# Replacements in a minibinder against a DUF6455 family protein

The target is a DUF6455 family protein from an unclassified Actibacterium.

Target sequence: MFGFAKLEEHGKLVDKMADAVGVDLDEMEQRGELSLEAREDLVKRCVGCADTCDCQQYLAQTPPGSAEAAPDYCLNRDAFAAMRGAKG

Starting binder: SPEEKFFRILFLYMLARIRALRKGNERILAIIENVMARFGADSSEETAKKTISKLESLLEILNQ

Co-folded model of the target and the binder:
Amino acid sequence: MFGFAKLEEHGKLVDKMADAVGVDLDEMEQRGELSLEAREDLVKRCVGCADTCDCQQYLAQTPPGSAEAAPDYCLNRDAFAAMRGAKG
Amino acid sequence: SPEEKFFRILFLYMLARIRALRKGNERILAIIENVMARFGADSSEETAKKTISKLESLLEILNQ
């Protein structure tokens, strides 16, 4: 079982990756476009990721809104793509 | 499952806590911490369900 610190770390990574691909998770949740359960699923997938180091390096060099898609290794790639498609 | 509820509680706690902090809502923050303390003292299935429901309600209030 992982602890709260690991959950919090991956919660931040999820938020930063969403920002990178131009998705505001708080805004989507507030508008009713993203359920709490779906948001939880993003974090759950991220906790299962084996590429955290690569993810952190990618995010360090990827400004908000600058990416068209999450990296191929990101377990949330399809989820973010669906959210982007809904906007646009 | 109990593991799924535990993860959900930690997730909801994370989200509620950071949102209360960002809004400067010290009263709701104190309530969140009390809810977590009660869950820590009694983590039965019934208490877990009540904890999830309470955290969801607090998140809804924070969104208003």
């Amino acid at each position: 079982m992982f602890g709260f610190a690991k959950l919090e770390e991956h919660g931040k990574l999820v938020d930063k990756m969403a920002d990178a691909v131009g998705v505001d998770l708080d805004e989507m949740e507030q508008r009713g476009e993203l359920s709490l359960e779906a948001r939880e699923d993003l974090v759950k997938r991220c906790v299962g990721c084996a590429d955290t180091c690569d993810c952190q390096q990618y995010l360090a060099q990827t400004p908000p809104g600058s990416a068209e898609a999450a990296p191929d290794y990101c377990l949330n790639r399809d989820a973010f793509a669906a959210m982007r498609g809904a906007k646009g | 499952s109990p593991e799924e509820k535990f993860f959900r509680i930690l997730f909801l706690y994370m989200l509620a806590r950071i949102r209360a902090l960002r809004k400067g809502n010290e009263r709701i923050l104190a309530i969140i911490e009390n809810v977590m303390a009660r869950f820590g003292a009694d983590s039965s299935e019934e208490t877990a369900k009540k904890t999830i429901s309470k955290l969801e309600s607090l998140l809804e209030i924070l969104n208003q």

All structures and binding changes here come from a model's assessment of each variant's interface and are computed, not measured.

## Step 1: K54->E

Binder K54, on helix 3, has no lasting contact with the target. What does reversing its charge do?

Prediction: Predicted binding is about the same, and the starting design remains the baseline. The glutamate makes no steady contact either, which probably explains the indifference.

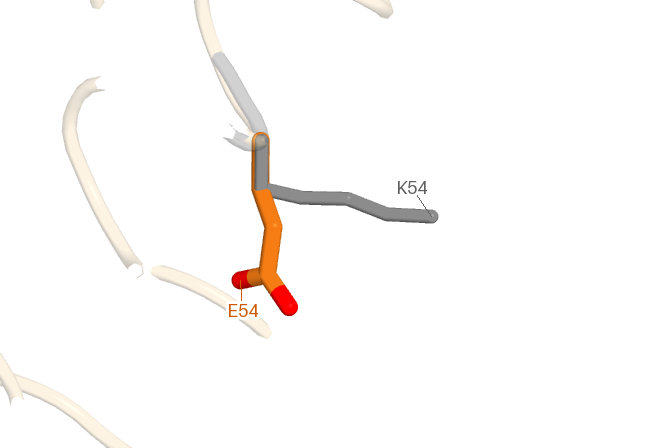
K54->E is shown with the old side chain gray and the new one orange; target residues, blue in these close-ups, are too distant to appear here. In every panel, a dashed line is a polar contact in that particular model; the text counts only contacts that most of the models share.

## Step 2: L10->K

On binder helix 1, L10 rests against target F4. How does a lysine fare there?

Prediction: It comes out behind in the prediction, so L10 stays. The lysine lies against target F2, F4 and L7, while binder F7 loses touch with target F2. These neighbors are all nonpolar, so the cost of burying a charge likely outweighs the wider reach.

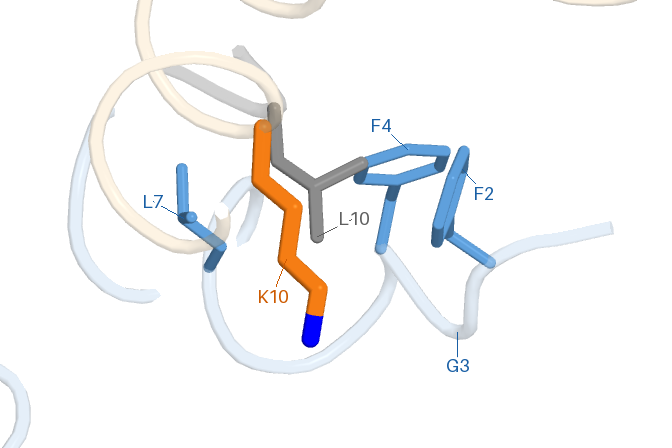
L10->K is shown with target F2, G3, F4 and L7.

## Step 3: R19->K

Binder R19, on helix 1, forms salt bridges with target D26 and E29 but sits near the like charge of target R39. Does it matter which basic residue is here?

Prediction: Predicted binding is stronger with lysine, and this design becomes the baseline. K19 keeps both salt bridges and is still near target R39, while binder N63 gains a hydrogen bond to target E29. Lysine's smaller charged group may fit more easily among these mixed charges.

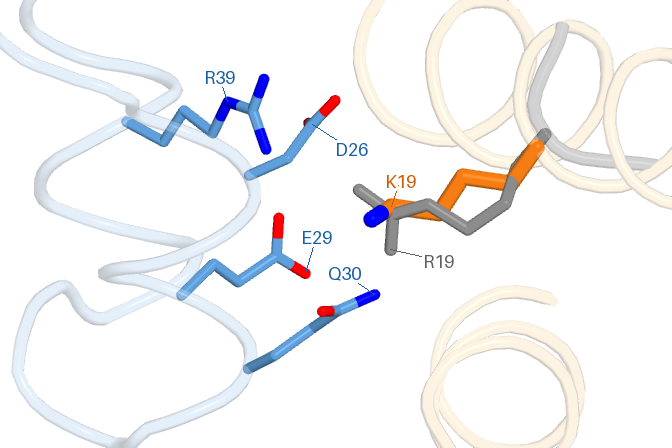
R19->K appears with target D26, E29, Q30 and R39.

## Step 4: M14->R

Binder M14, midway along helix 1, nestles against target F4, L7 and G11. What happens when arginine takes its place?

Prediction: The variant comes out ahead in the prediction, and R14 joins K19 in the baseline. Arginine keeps methionine's contacts and also touches target E8, hydrogen-bonds to the backbone of target G11 and forms a salt bridge with target D15. Binder L10 gains contact with target G3 and L7. The arginine's long stem probably stands in for methionine, while its charged tip finds the polar partners that lysine lacks at position 10.

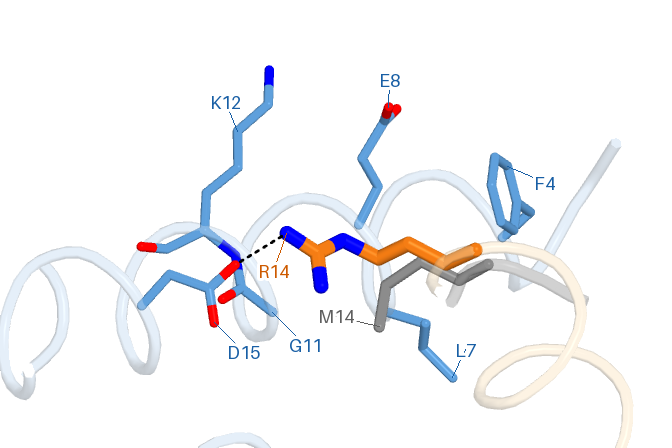
M14->R is drawn among target F4, L7, E8, G11, K12 and D15.

## Step 5: F7->G

Binder F7, on helix 1, sits among target L7, E40, V43, K44 and V47. What follows from removing its side chain?

Prediction: Predicted binding is far weaker, and F7 is kept. Glycine only grazes target L7 and E40, and binder L10 loses contact with target G3. Losing the ring likely leaves a hollow in the interface, and glycine may also loosen the helix.

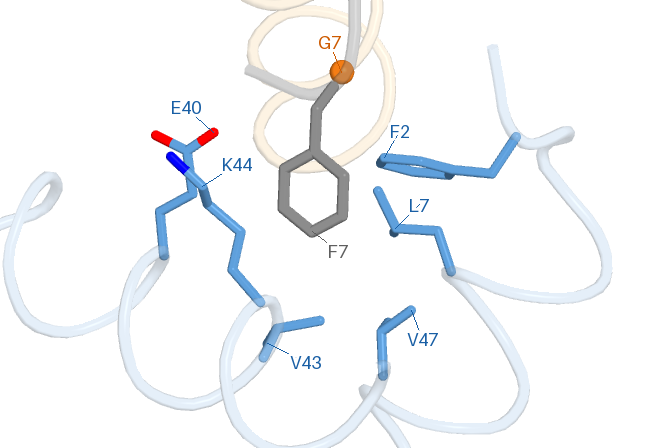
F7->G is shown with target F2, L7, E40, V43, K44 and V47.

## Step 6: R8->K

Binder R8, on helix 1, lies along target E40 and forms a salt bridge with it. How does lysine compare?

Prediction: The two are about level in the prediction, so the baseline keeps R8. Lysine reproduces both the packing and the salt bridge, suggesting that either long, positive side chain can serve.

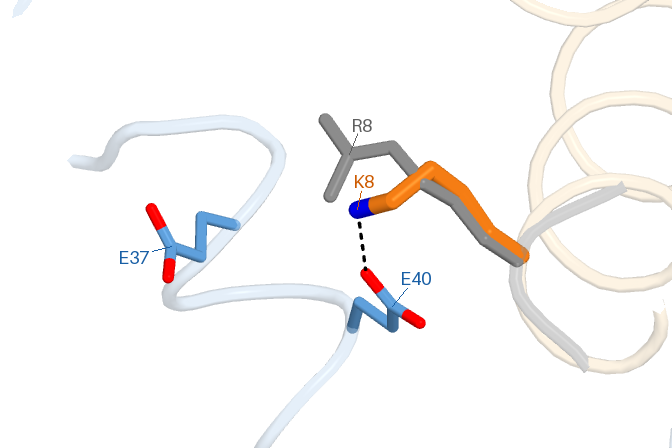
R8->K appears beside target E37 and E40.

## Step 7: R22->K

Farther along helix 1, binder R22 makes a salt bridge with target D26. What does lysine do here?

Prediction: Predicted binding hardly changes, and R22 stays. Lysine pairs with the same aspartate, so the charge seems to matter more than the group that carries it.

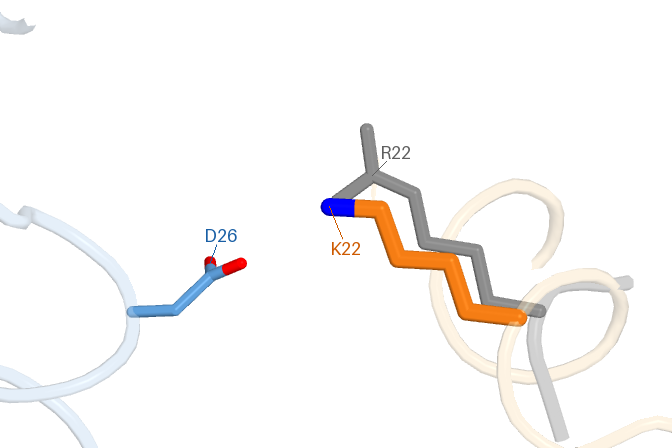
R22->K is drawn with target D26.

## Step 8: L21->R

Binder L21 is also on helix 1 but makes no consistent contact with the target. What is the effect of an arginine there?

Prediction: The variant falls far behind in the prediction and is set aside. Arginine has no steady target contact either, yet the binder adopts a different pose. Direct contacts do not explain the loss. One possibility is that leucine supports the binder's own fold, which a charged side chain disturbs.

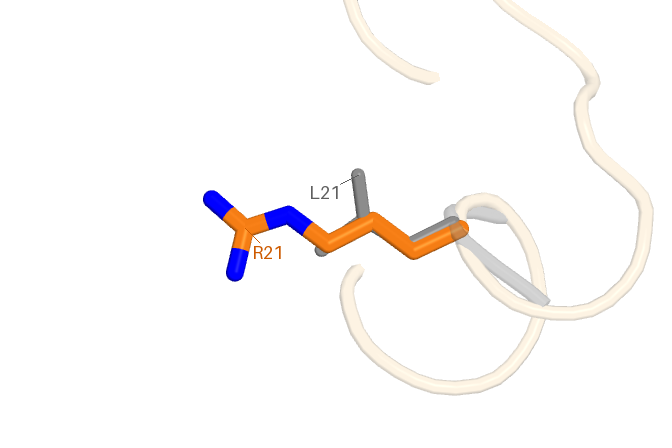
L21->R is shown with the old binder overlaid on the variant's pose and no target residue near enough to draw.

## Step 9: L59->I

From helix 3, binder L59 leans on target L36. Does moving the side chain's branch point make a difference?

Prediction: Modelled binding stays much as it is, and L59 is retained. Isoleucine also meets target L36, so this hydrophobic contact appears to accept either shape.

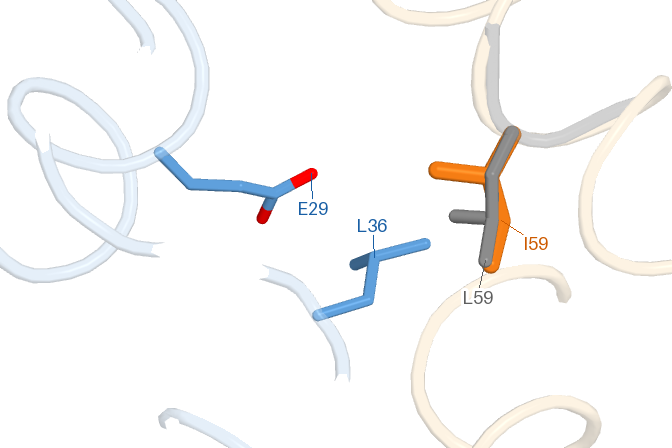
L59->I appears with target E29 and L36.

## Step 10: R8->Y

Binder R8 offers target E40 both a packing surface and an opposite charge. How does an aromatic side chain fare in its place?

Prediction: Predicted binding is much weaker, so R8 remains. The variant cannot be placed on the target with confidence, leaving no reliable new contacts to read. Since lysine is tolerated here, the lost positive charge or the rigid, bulky ring is a plausible cause.

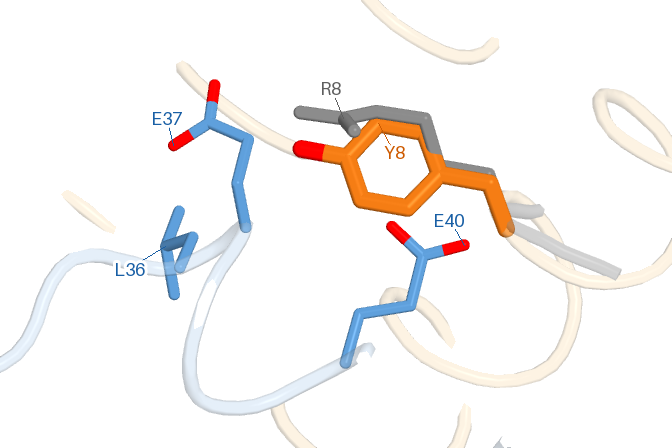
R8->Y is shown with the variant overlaid on the baseline's pose, beside target L36, E37 and E40.

## Step 11: F7->K

The neighbors of binder F7 include nonpolar target L7, V43 and V47 as well as charged E40 and K44. How does lysine suit this mixture?

Prediction: Lysine comes out far behind in the prediction and is not adopted. It gives up those neighbors and rests on target F2, while binder L10 loses target G3 and L7. Taken with the glycine result, this suggests that the site needs nonpolar bulk despite the charges nearby.

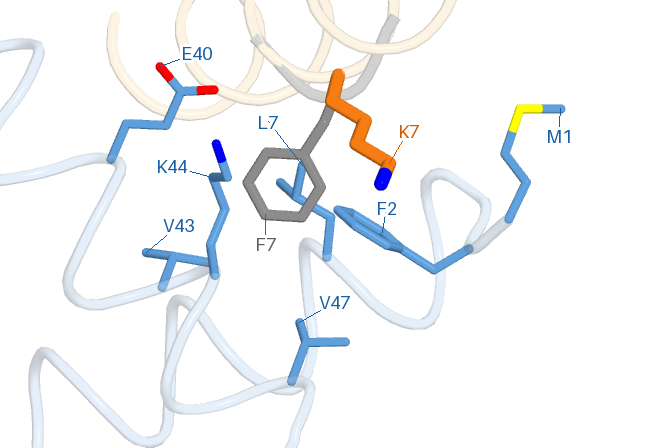
F7->K is drawn with target M1, F2, L7, E40, V43, K44 and V47.

## Step 12: E56->K

Binder E56, on helix 3, sits close to another negative charge, target E37. What does making it positive do?

Prediction: There is little change in predicted binding, and the baseline keeps E56. Lysine does form a salt bridge with target E37. The pair may be exposed to water, which would dampen both the old repulsion and the new attraction.

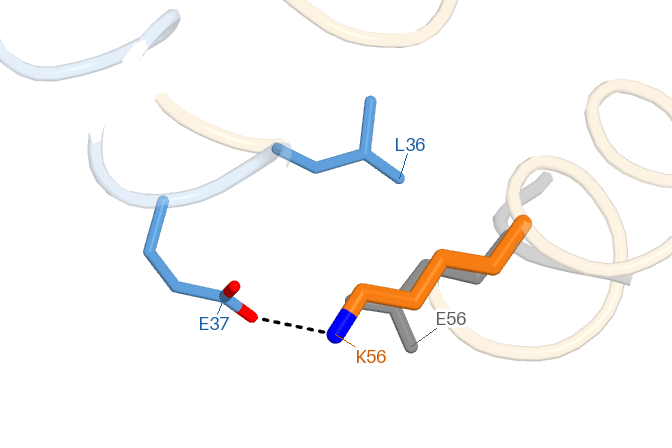
E56->K is shown with target L36 and E37.

## Step 13: L15->Q

Binder L15, on helix 1, presses against target R39. What happens with a polar side chain of similar size?

Prediction: Predicted binding is far weaker, and L15 stays. Glutamine makes no lasting target contact, and the binder shifts. Binder R8 loses its packing and salt bridge with target E40, and binder F7 loses target V47. In exchange, binder E3 pairs with target K44 and binder F6 meets target G3 and F4. Leucine likely holds the helix in register by fitting against the nonpolar stem of target R39.

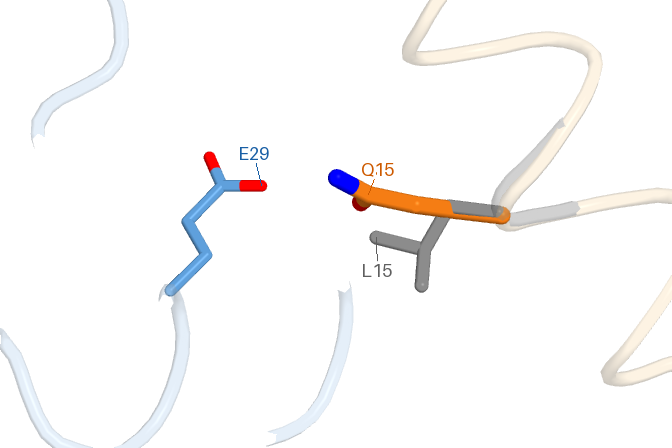
L15->Q is shown with target E29, the old binder overlaid on the variant's pose.

## Step 14: L15->W

Binder L15 meets target R39 with a compact hydrophobic side chain. How does a much larger one compare?

Prediction: Tryptophan lands far behind in the prediction, leaving the baseline unchanged. It still touches target R39, and binder F11 gains contact with target L36. However, binder K19 loses its salt bridge to target D26 and its closeness to R39, and binder N63 loses its hydrogen bond to target E29. The large ring probably crowds this polar network, so size seems to matter here along with hydrophobicity.

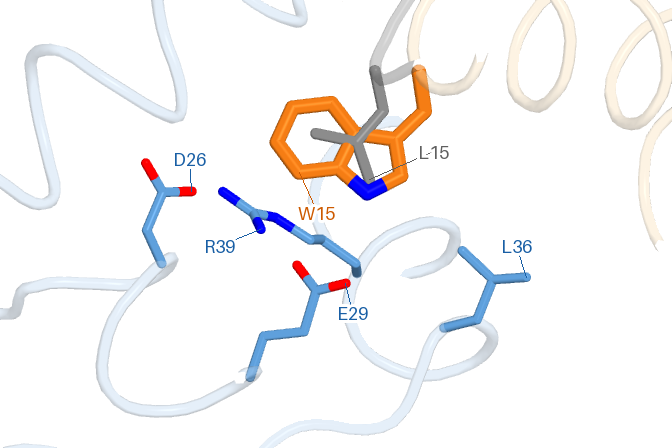
L15->W appears with target D26, E29, L36 and R39.

## Step 15: E4->D

Near the start of helix 1, binder E4 only brushes target E40. What does a shorter acid do?

Prediction: The result is a near tie in the prediction, so E4 is kept. Aspartate gains a salt bridge with target K44, but a pair at the edge of the interface may contribute little.

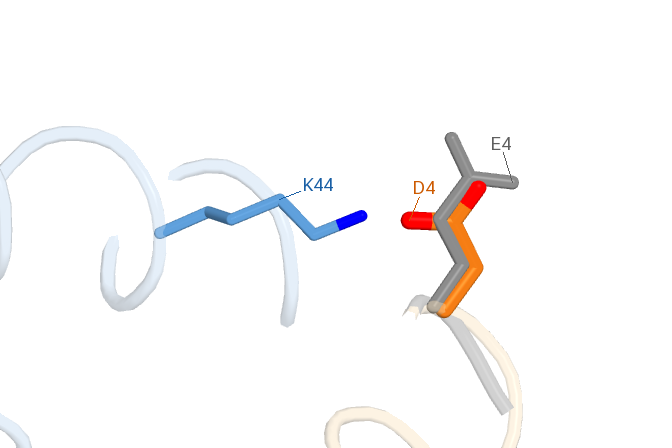
E4->D is drawn beside target K44.

## Step 16: K49->R

Binder K49, on helix 3, has no regular partner on the target. Does arginine change anything?

Prediction: Predicted binding is essentially unchanged, and K49 stays. Arginine finds no partner either and preserves the charge, so the interface probably feels little difference.

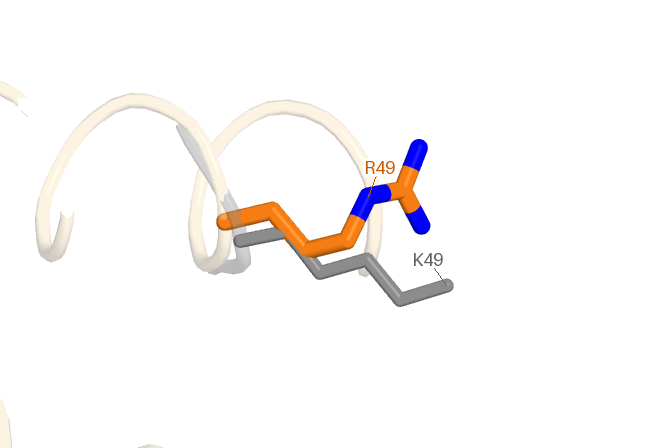
K49->R is shown with no target residue within drawing range.

## Step 17: E26->K

Binder E26 lies on helix 2, without a steady target contact. What comes of reversing this charge?

Prediction: The variant runs about even with the baseline in the prediction and is not carried forward. Lysine likewise forms no lasting contact, which suggests that this position lies outside the binding surface.

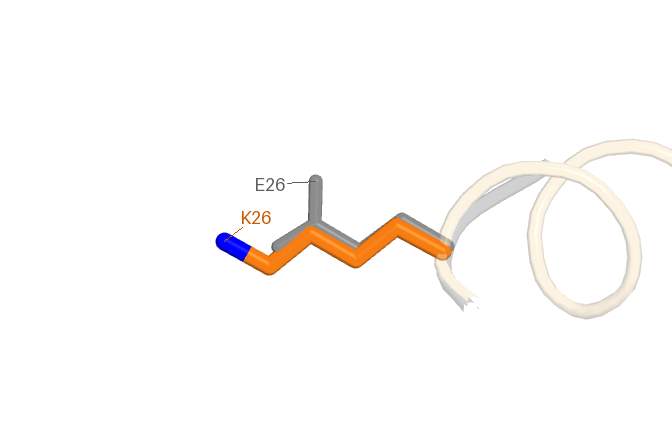
E26->K is shown with no target residue close enough to include.

## What the target wants from a binder

The best design carries R19->K and M14->R. Its interface is modelled with confidence, and its predicted binding is far stronger than that of the starting binder.

Final binder: SPEEKFFRILFLYRLARIKALRKGNERILAIIENVMARFGADSSEETAKKTISKLESLLEILNQ

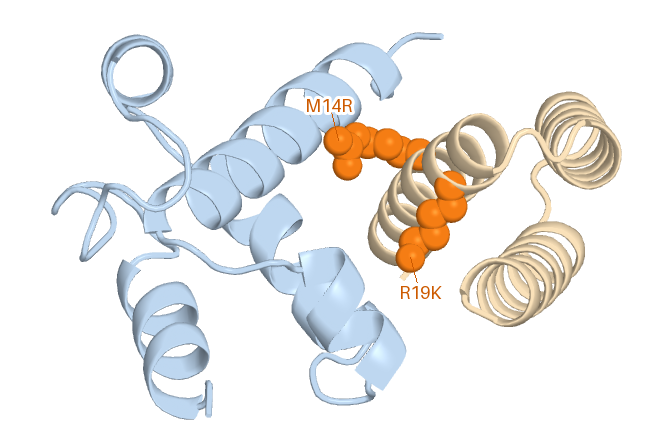
The final complex is shown with the target pale blue, the binder pale orange and the side chains from M14->R and R19->K as orange spheres.

Binder helix 1 carries most of the interface. The predictions favor nonpolar side chains at its center: a bulky one such as F7 against target L7, V43 and V47, a leucine at position 10 against target F4, and a compact L15 against target R39. Binder F11 and Y13 also lie against the target, though no replacement tests them.

Around this center, the predictions favor positive side chains that reach the target's acids. Arginine at binder position 14 combines packing with a backbone hydrogen bond and a salt bridge to target D15. Lysine is preferred over arginine at binder position 19, facing target D26 and E29. Either serves at binder positions 8 and 22, opposite target E40 and D26 respectively.

On the binder, the predictions disfavor lysine at position 7 or 10, glycine at 7, tyrosine at 8, a polar or oversized residue at 15, and arginine at 21, even though that position has no steady target contact. New salt bridges from positions 4 and 56 leave predicted binding about the same, so an added charge pair is not always a gain.